# Designing a nanobody against a DUF4160 protein

The target is a DUF4160 domain-containing protein from Burkholderiales.

Target sequence: MKPKIAWVILNMPAVLPPFRAWRIVIYPNDHRPPHVHVLGVEEHARFELLCDLARVKLYSQKGFTLQQLRQLAAYLTRHIGQLCQQWENIHG

Starting nanobody, numbered sequentially along the chain: QVQLQESGGGLVQPGGSLRLSCAASGSISNLFAIGWYRQVPGKERELVATIYRSGRTNFADSARGRFTISRGNAKNTVYLQMNNLKPEDTAVYYCWSLGGGYGSGSTWGQGTQVTVSS

The two are predicted to dock like this:
């Protein structure tokens, strides 16, 4: 495990329980539009939070399969209200 | 999750006004967002107006300047005042809410028909 990823996991606030081995985080220094990061050992994805539509939109990714991205989108969408509120708590 | 019930729809002539109400079965003060969508048959639901927990509001371009949104937290009700109505505003109007807690998602009302016709 690279130290940088381990440090991020330990020091960045997770906004949901991990989905499998992947952490869901909002960085305090990110800018609009609202989004979340999904972090694994070699994987990274950014999902935009479409809070007025109660959906997410994949913005970018590396290392995930299409099936994994569909599962992630479903998980994030199921919790979209919490994610939107946490984004506002951090950046609003 | 709260349950949402719309009222105030009806038939109105172009240039007229309607006020829609959305009564919630429980507290709306802790929702992330509550507001209004509309749907014309054969099209996707589209945002009309949202009021957020902070009091901030957002409007679709087609509604901005003609519609206002407000809430009465003590009455658990959200209002949409629609002025200068146009035939293009004809749709089913749905109240919509998005919770802010863990596992929260969106909730829809049953809808109320607004028809703008001469």
């Amino acid at each position: 495990m690279k130290p940088k990823i381990a440090w991020v996991i330990l020091n960045m606030p997770a906004v949901l329980p991990p989905f499998r081995a992947w952490r869901i985080v909002i960085y305090p220094n990110d800018h609009r539009p609202p989004h979340v990061h999904v972090l694994g050992v070699e994987e990274h994805a950014r999902f935009e939070l479409l809070c007025d539509l109660a959906r997410v939109k994949l913005y970018s990714q590396k290392g995930f399969t299409l099936q994994q991205l569909r599962q992630l989108a479903a998980y994030l969408t199921r919790h979209i209200g919490q994610l939107c509120q946490q984004w506002e708590n951090i950046h609003g | 999750q709260v349950q949402l019930q719309e009222s105030g729809g009806g038939l109105v002539q172009p240039g007229g006004s309607l006020r829609l109400s959305c009564a919630a079965s429980g507290s709306i003060s802790n929702l992330f967002a509550i507001g209004w969508y509309r749907q014309v048959p054969g099209k996707e639901r589209e945002l009309v107006a949202t009021i957020y927990r902070s009091g901030r509001t957002n409007f679709a371009d087609s509604a901005r300047g003609r519609f206002t949104i407000s809430r009465g937290n003590a009455k658990n009700t959200v209002y949409l005042q629609m002025n200068n109505l146009k035939p293009e505003d004809t749709a089913v109007y749905y109240c919509w809410s998005l919770g802010g807690g863990y596992g929260s998602g969106s909730t829809w009302g049953q809808g109320t028909q607004v028809t703008v016709s001469s």

All structures and outcomes here are a model's predictions, plausible but never measured.

## Trial 1

The starting design is the first reference. Its CDR3 residue Trp96 rests against the target's Asp52. What happens with glutamine in place of Trp96?

Result: The edit is computed to be unfavorable. The model cannot place the variant reliably, perhaps because glutamine lacks the broad ring that covers Asp52.

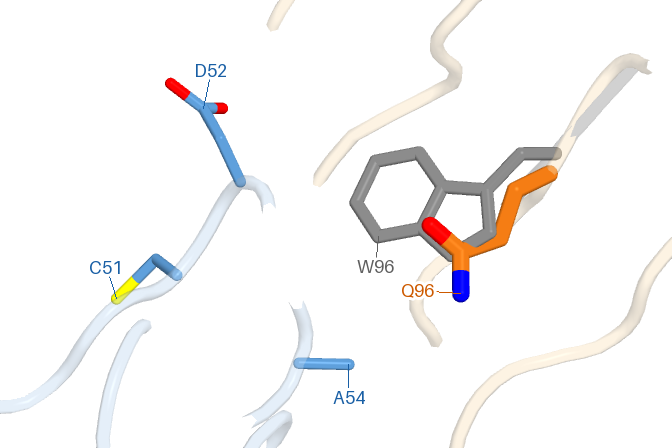
Glutamine at binder position 96, overlaid on the reference pose near Cys51, Asp52 and Ala54, with the old side chain gray, the new orange and target residues blue. Each close-up shows one of several predicted models, with close polar atoms joined by dashes; only those that persist from model to model count as bonds in the text.

## Trial 2

Leu98, also in CDR3, lies against the target's Gly81. How does phenylalanine in place of Leu98 fare?

Result: It is predicted to be harmful, and no dependable pose emerges. Both residues are hydrophobic, so shape probably matters here.

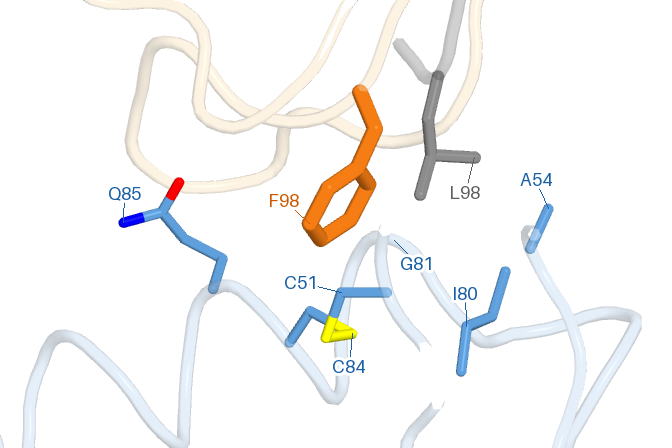
Phenylalanine at binder position 98, near the target's Cys51, Gly81 and Cys84.

## Trial 3

In CDR1, Phe32 contacts the target's Cys51, Cys84, Gln85 and Glu88. What does proline in place of Phe32 do?

Result: The edit is computed to be strongly favorable, and this design becomes the reference. Pro32 touches only Cys84 and Gln85, but the binder's Asn30 backbone now hydrogen-bonds to Gln85, and its Thr50 contacts and hydrogen-bonds to the target's Asp52. Its Arg56 loses a salt bridge to Glu88. The smaller ring may let the binder seat better.

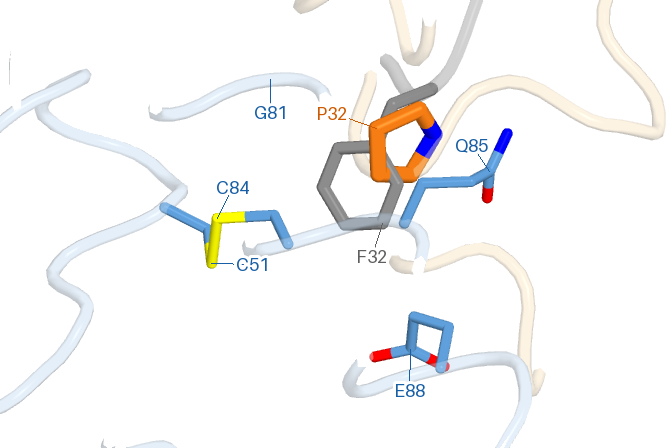
Proline at binder position 32, near the target's Cys84, Gln85 and Glu88.

## Trial 4

The binder's Asn30 reaches the target's Gln85 through its backbone. Does threonine in place of Asn30 make a difference?

Result: The prediction is that it is harmful. That hydrogen bond survives, but the one from the binder's Ser54 backbone to the target's Glu88 disappears. The contacts do not show why.

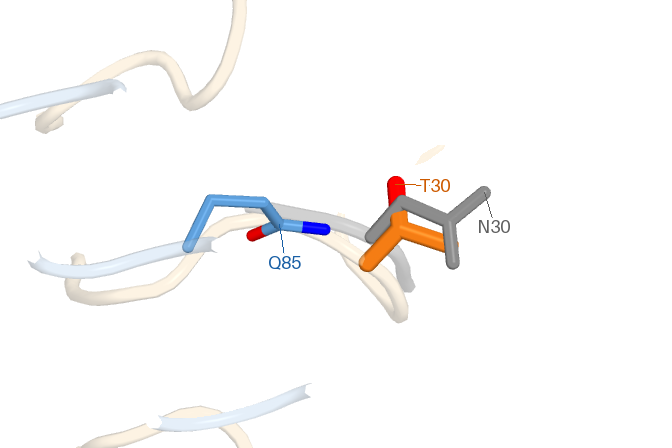
Threonine at binder position 30, beside the target's Gln85.

## Trial 5

The binder's Pro32 sits against the target's Cys84 and Gln85. What about threonine in place of Pro32?

Result: This is computed to be very unfavorable. Thr32 keeps those contacts and hydrogen-bonds to Gln85 and the Gly81 backbone, while the binder's Asn30 and Arg53 lose their bonds to Gln85. A polar group here may compete with its neighbors.

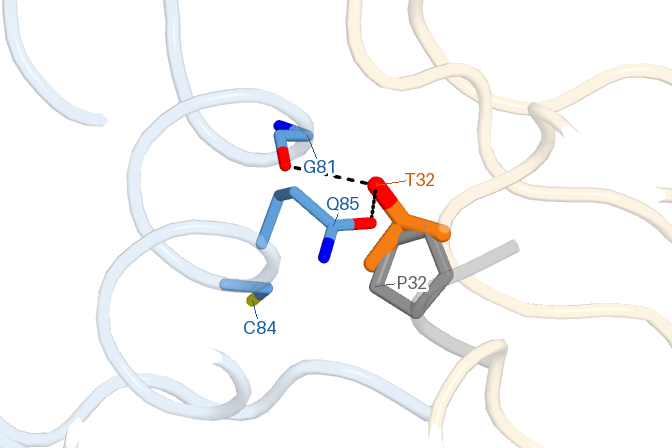
Threonine at binder position 32, with the target's Gly81, Cys84 and Gln85.

## Trial 6

The binder's Ala33 has no lasting contact, Gly99 grazes the target's Gly81 and Gln82, and Ser104 grazes Gly81. What follows from isoleucine in place of Ala33, aspartate in place of Gly99 and threonine in place of Ser104?

Result: Together they are predicted to be harmful. Ile33 meets the target's Asp52, Asp99 stays peripheral, and Thr104 forms backbone hydrogen bonds with Arg78 and Gly81. The binder's Arg53 and Ser54, however, lose their bonds to Gln85 and Glu88, which may outweigh the gains.

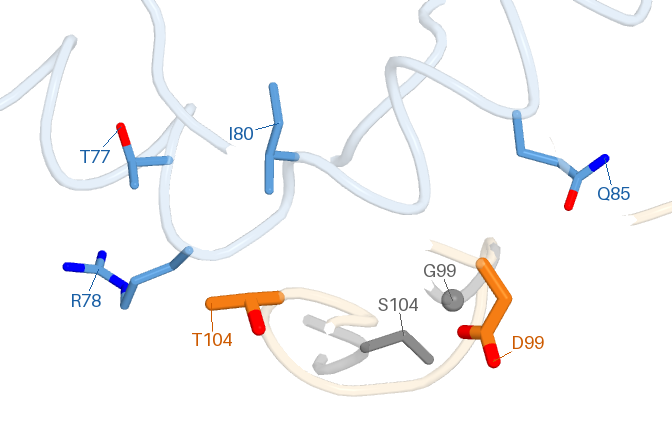
Threonine at binder position 104 and aspartate at 99, near the target's Arg78, Ile80 and Gln85.

## Trial 7

In CDR2, Tyr52 hydrogen-bonds to the target's Asp52, while CDR3's Ser104 and Ser106 skim Gly81 and Ala54, respectively. How do arginine in place of Tyr52, threonine in place of Ser104 and glutamate in place of Ser106 fare?

Result: The set is computed to be favorable and gives the new reference. Arg52 touches the target's Cys51 and forms a salt bridge with Glu88. Thr104 leans on Arg78 and bonds backbone to backbone with Gly81, and Glu106 contacts Ala54. A positive charge plausibly suits the acidic patch of Asp52 and Glu88, though no edit is tested alone.

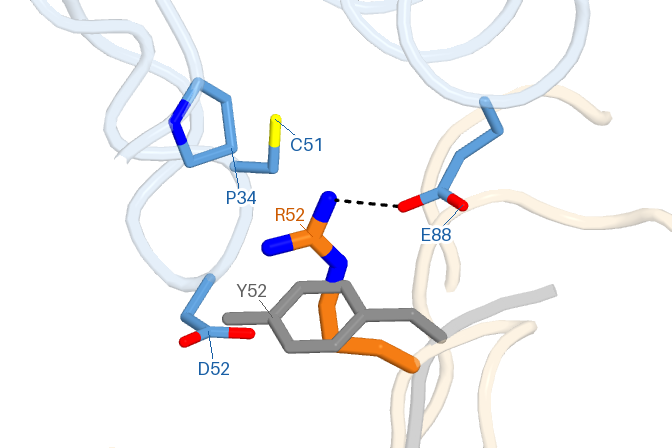
Arginine at binder position 52, near the target's Cys51, Asp52 and Glu88.

## Trial 8

The binder's Asn30 backbone bonds to the target's Gln85, which Leu31 brushes, and Leu98 now nestles against Cys51, Gly81 and Cys84. What comes of glycine in place of Asn30, methionine in place of Leu31 and proline in place of Leu98?

Result: The combination is predicted to be very harmful, leaving the pose uncertain. Losing leucine's packing is one possible cause.

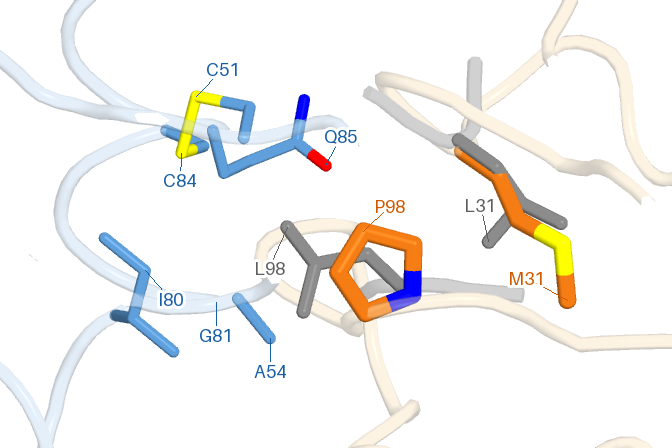
Proline at binder position 98 and methionine at 31, overlaid on the reference pose near the target's Cys51, Gly81 and Gln85.

## Trial 9

The binder's Thr104 contacts the target's Arg78 and shares a backbone hydrogen bond with Gly81. What is the effect of isoleucine in place of Thr104?

Result: The edit is computed to be unfavorable. Ile104 only brushes Arg78 and Ile80, and the bond is gone. Isoleucine branches like threonine but has no hydroxyl, and may hold the loop differently.

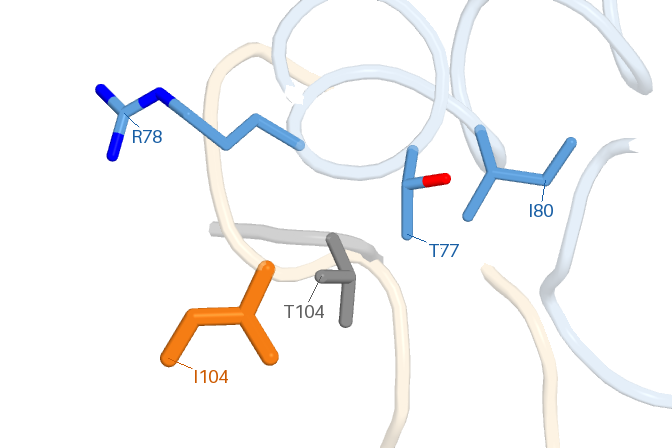
Isoleucine at binder position 104, with the target's Thr77, Arg78 and Ile80.

## Trial 10

The binder's Pro32 touches the target's Cys84 and Gln85, while Gly99 and Tyr102 have no stable partner. What happens with isoleucine in place of Pro32, aspartate in place of Gly99 and proline in place of Tyr102?

Result: These edits are predicted to be helpful and pass into the reference. Ile32 extends its packing to Gly81, Asp99 hardly reaches the target, and Pro102 makes no lasting contact. The binder's Arg53 gains a salt bridge to Glu88 and Thr104 a backbone bond to Arg78, although Asn30 lets go of Gln85. Better nonpolar packing or a stiffer CDR3 could be responsible.

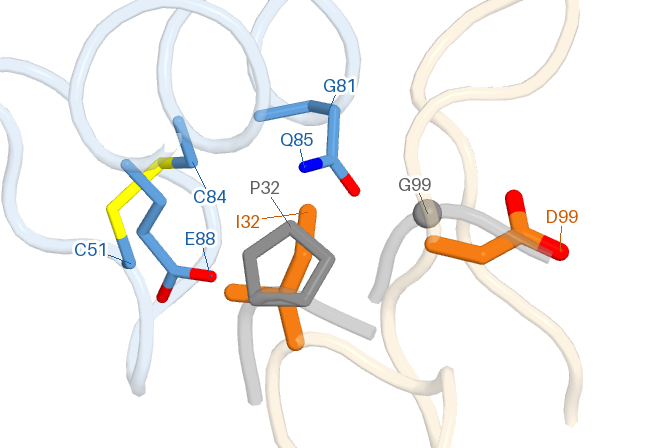
Isoleucine at binder position 32 and aspartate at 99, near the target's Gly81, Cys84 and Gln85.

## Trial 11

The binder's Leu98 covers the target's Cys51, Gly81 and Cys84. Gly100 skims Gly81, Gln82 and Gln85, and Gly103 skims Arg78 and His79. How do serine in place of Leu98, alanine in place of Gly100 and leucine in place of Gly103 fare?

Result: They are computed to be highly unfavorable, with no trustworthy pose. Serine may leave the nonpolar patch unfilled, or the loop may need its glycines.

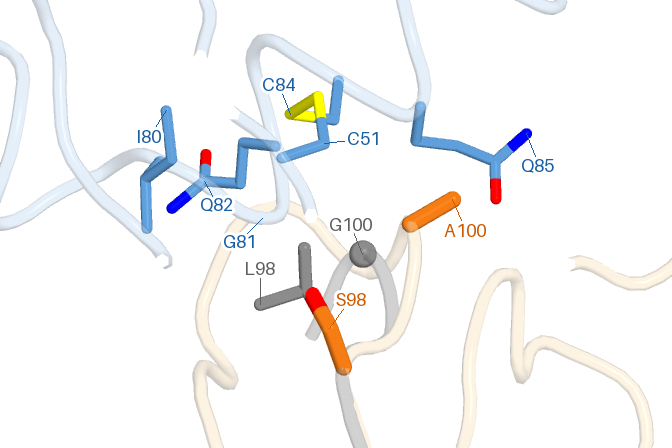
Serine at binder position 98 and alanine at 100, overlaid on the reference pose near the target's Gly81, Gln82 and Cys84.

## Trial 12

The binder's Ile32 lies on the target's Gly81, Cys84 and Gln85, with Gly100 nearby, and Glu106 meets Ala54. What about leucine in place of Ile32, phenylalanine in place of Gly100 and tyrosine in place of Glu106?

Result: The trio is predicted to be very harmful, and the model settles on no clear pose. The new rings might crowd the interface, but the cause cannot be isolated.

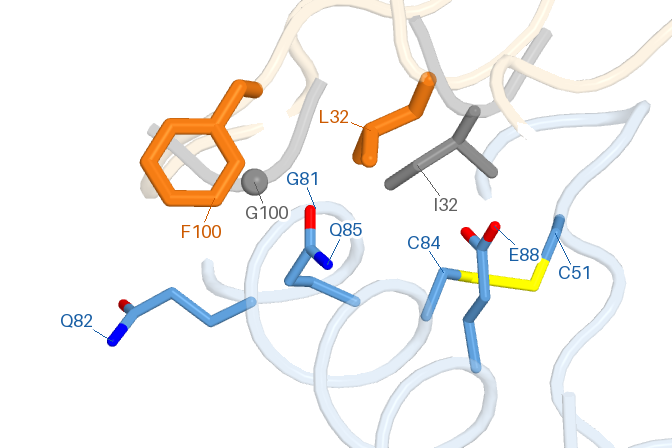
Leucine at binder position 32 and phenylalanine at 100, near the target's Gly81, Cys84 and Gln85.

## Trial 13

The binder's Gly100 and Gly103 lie at the fringe of the interface, and Glu106 touches the target's Ala54. What do isoleucine in place of Gly100, histidine in place of Gly103 and glutamine in place of Glu106 do?

Result: The outcome is computed to be unfavorable. Ile100 reaches Gln85, His103 finds no partner, and Gln106 retains Ala54. The binder's Arg52 loses a salt bridge it had formed with the target's Asp52, and Thr104 stops packing against Arg78. Replacing the glycines may reshape the loop.

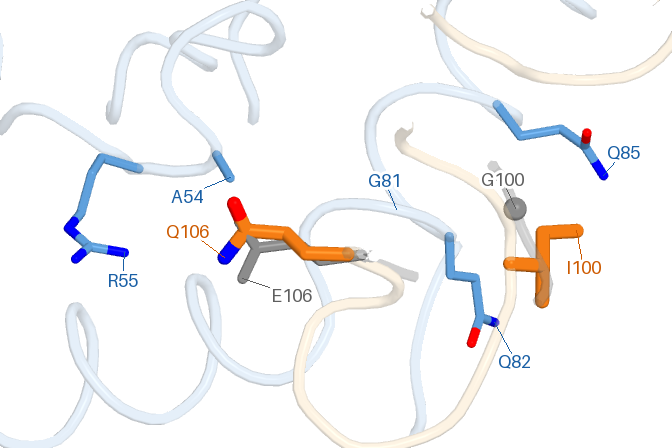
Isoleucine at binder position 100 and glutamine at 106, near the target's Ala54, Gln82 and Gln85.

## Trial 14

The binder's Arg53 engages the target's Gln85 and Glu88, Leu98 contacts Cys51, Gly81 and Cys84, and Gly103 grazes Arg78 and His79. What follows from glycine in place of Arg53, tryptophan in place of Leu98 and aspartate in place of Gly103?

Result: This is predicted to be severely harmful, and the binder cannot be placed with confidence. Arginine's charge is gone, and tryptophan may fit poorly.

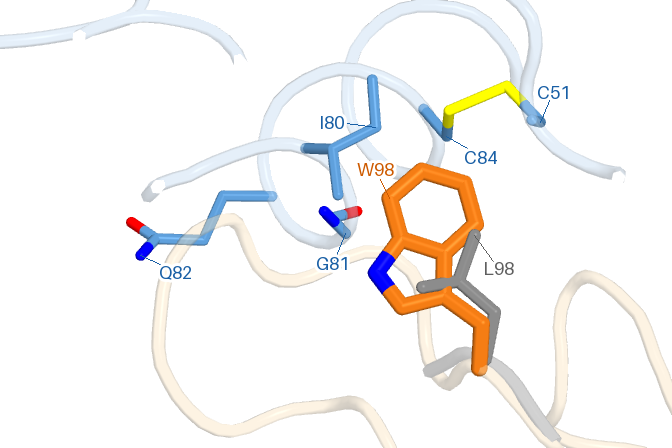
Tryptophan at binder position 98, overlaid on the reference pose near the target's Cys51, Gly81 and Cys84.

## Trial 15

The binder's Ile32 contacts the target's Gly81, Cys84 and Gln85, Gly103 skims Arg78 and His79, and Thr104 makes backbone bonds with Arg78 and Gly81. How do leucine in place of Ile32, aspartate in place of Gly103 and arginine in place of Thr104 fare?

Result: Jointly they are computed to be unfavorable. Leu32 trades Gly81 for Glu88, and Asp103 only grazes Arg78. Arg104 keeps the backbone bonds and adds a hydrogen bond to the Ala54 backbone. These contacts do not clearly explain the decline.

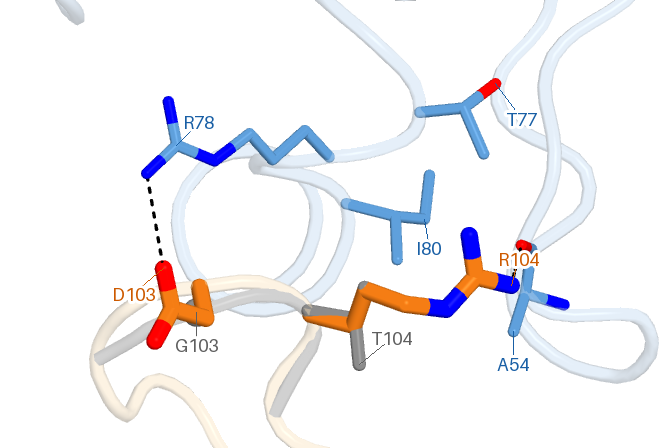
Arginine at binder position 104 and aspartate at 103, near the target's Ala54, Arg78 and Ile80.

## Trial 16

The binder's Thr50 hydrogen-bonds to the target's Asp52, Asp99 brushes Gly81 and Gln82, and Thr104 holds Arg78 and Gly81. What happens with histidine in place of Thr50, threonine in place of Asp99 and tryptophan in place of Thr104?

Result: The edits are predicted to be very harmful, and no reliable pose is found. Bulky rings may disrupt the close contacts made by the threonines.

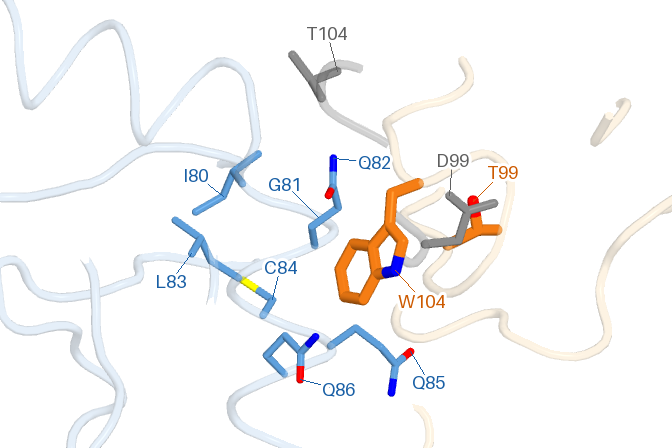
Tryptophan at binder position 104 and threonine at 99, overlaid on the reference pose near the target's Ile80, Gly81 and Gln82.

## What this target wants from a binder

The best design comes from trial 10 and is computed to be far more favorable than the start, with a confidently modelled interface. It carries the edits Ile32, Arg52, Asp99, Pro102, Thr104 and Glu106.

Final sequence: QVQLQESGGGLVQPGGSLRLSCAASGSISNLIAIGWYRQVPGKERELVATIRRSGRTNFADSARGRFTISRGNAKNTVYLQMNNLKPEDTAVYYCWSLDGGPGTGETWGQGTQVTVSS

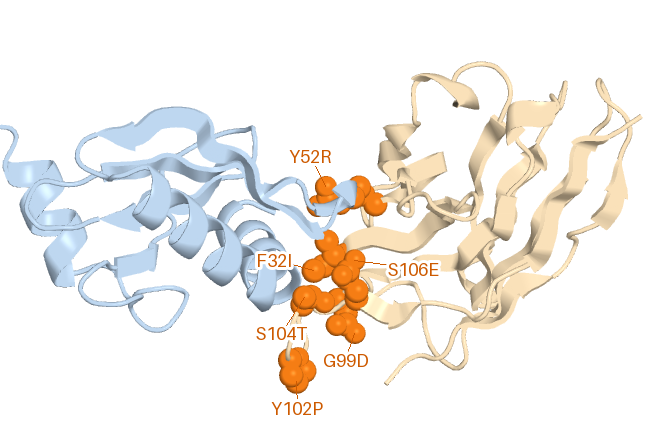
The whole final complex, with the target pale blue, the binder pale orange and side chains that differ from the start as orange spheres.

The predictions favor surrounding the target's Asp52 with hydrogen bonds, from the binder's Tyr37, Thr50 and Asn58, and with packing, from Leu47 and Trp96. They also favor positive charge nearby: the binder's Arg52 bridges Asp52 and Glu88, and Arg53 engages Glu88 and Gln85. The binder's Arg56 remains close to the target's like-charged Arg32, and no trial edits it.

Against the target's Cys51, Gly81 and Cys84, the predictions favor moderately sized nonpolar side chains: leucine at binder position 98, and isoleucine or proline at 32. Threonine suits position 104, where the binder's backbone pairs with Arg78 and Gly81.

They argue against phenylalanine at 32 or 98, glutamine at 96, threonine at 30 or 32, and isoleucine at 104. Keeping Gly100 and Gly103 also looks prudent, though these are only replaced alongside other edits. Extra hydrogen bonds at an edited residue are no guarantee of a better prediction, especially when its neighbors lose theirs.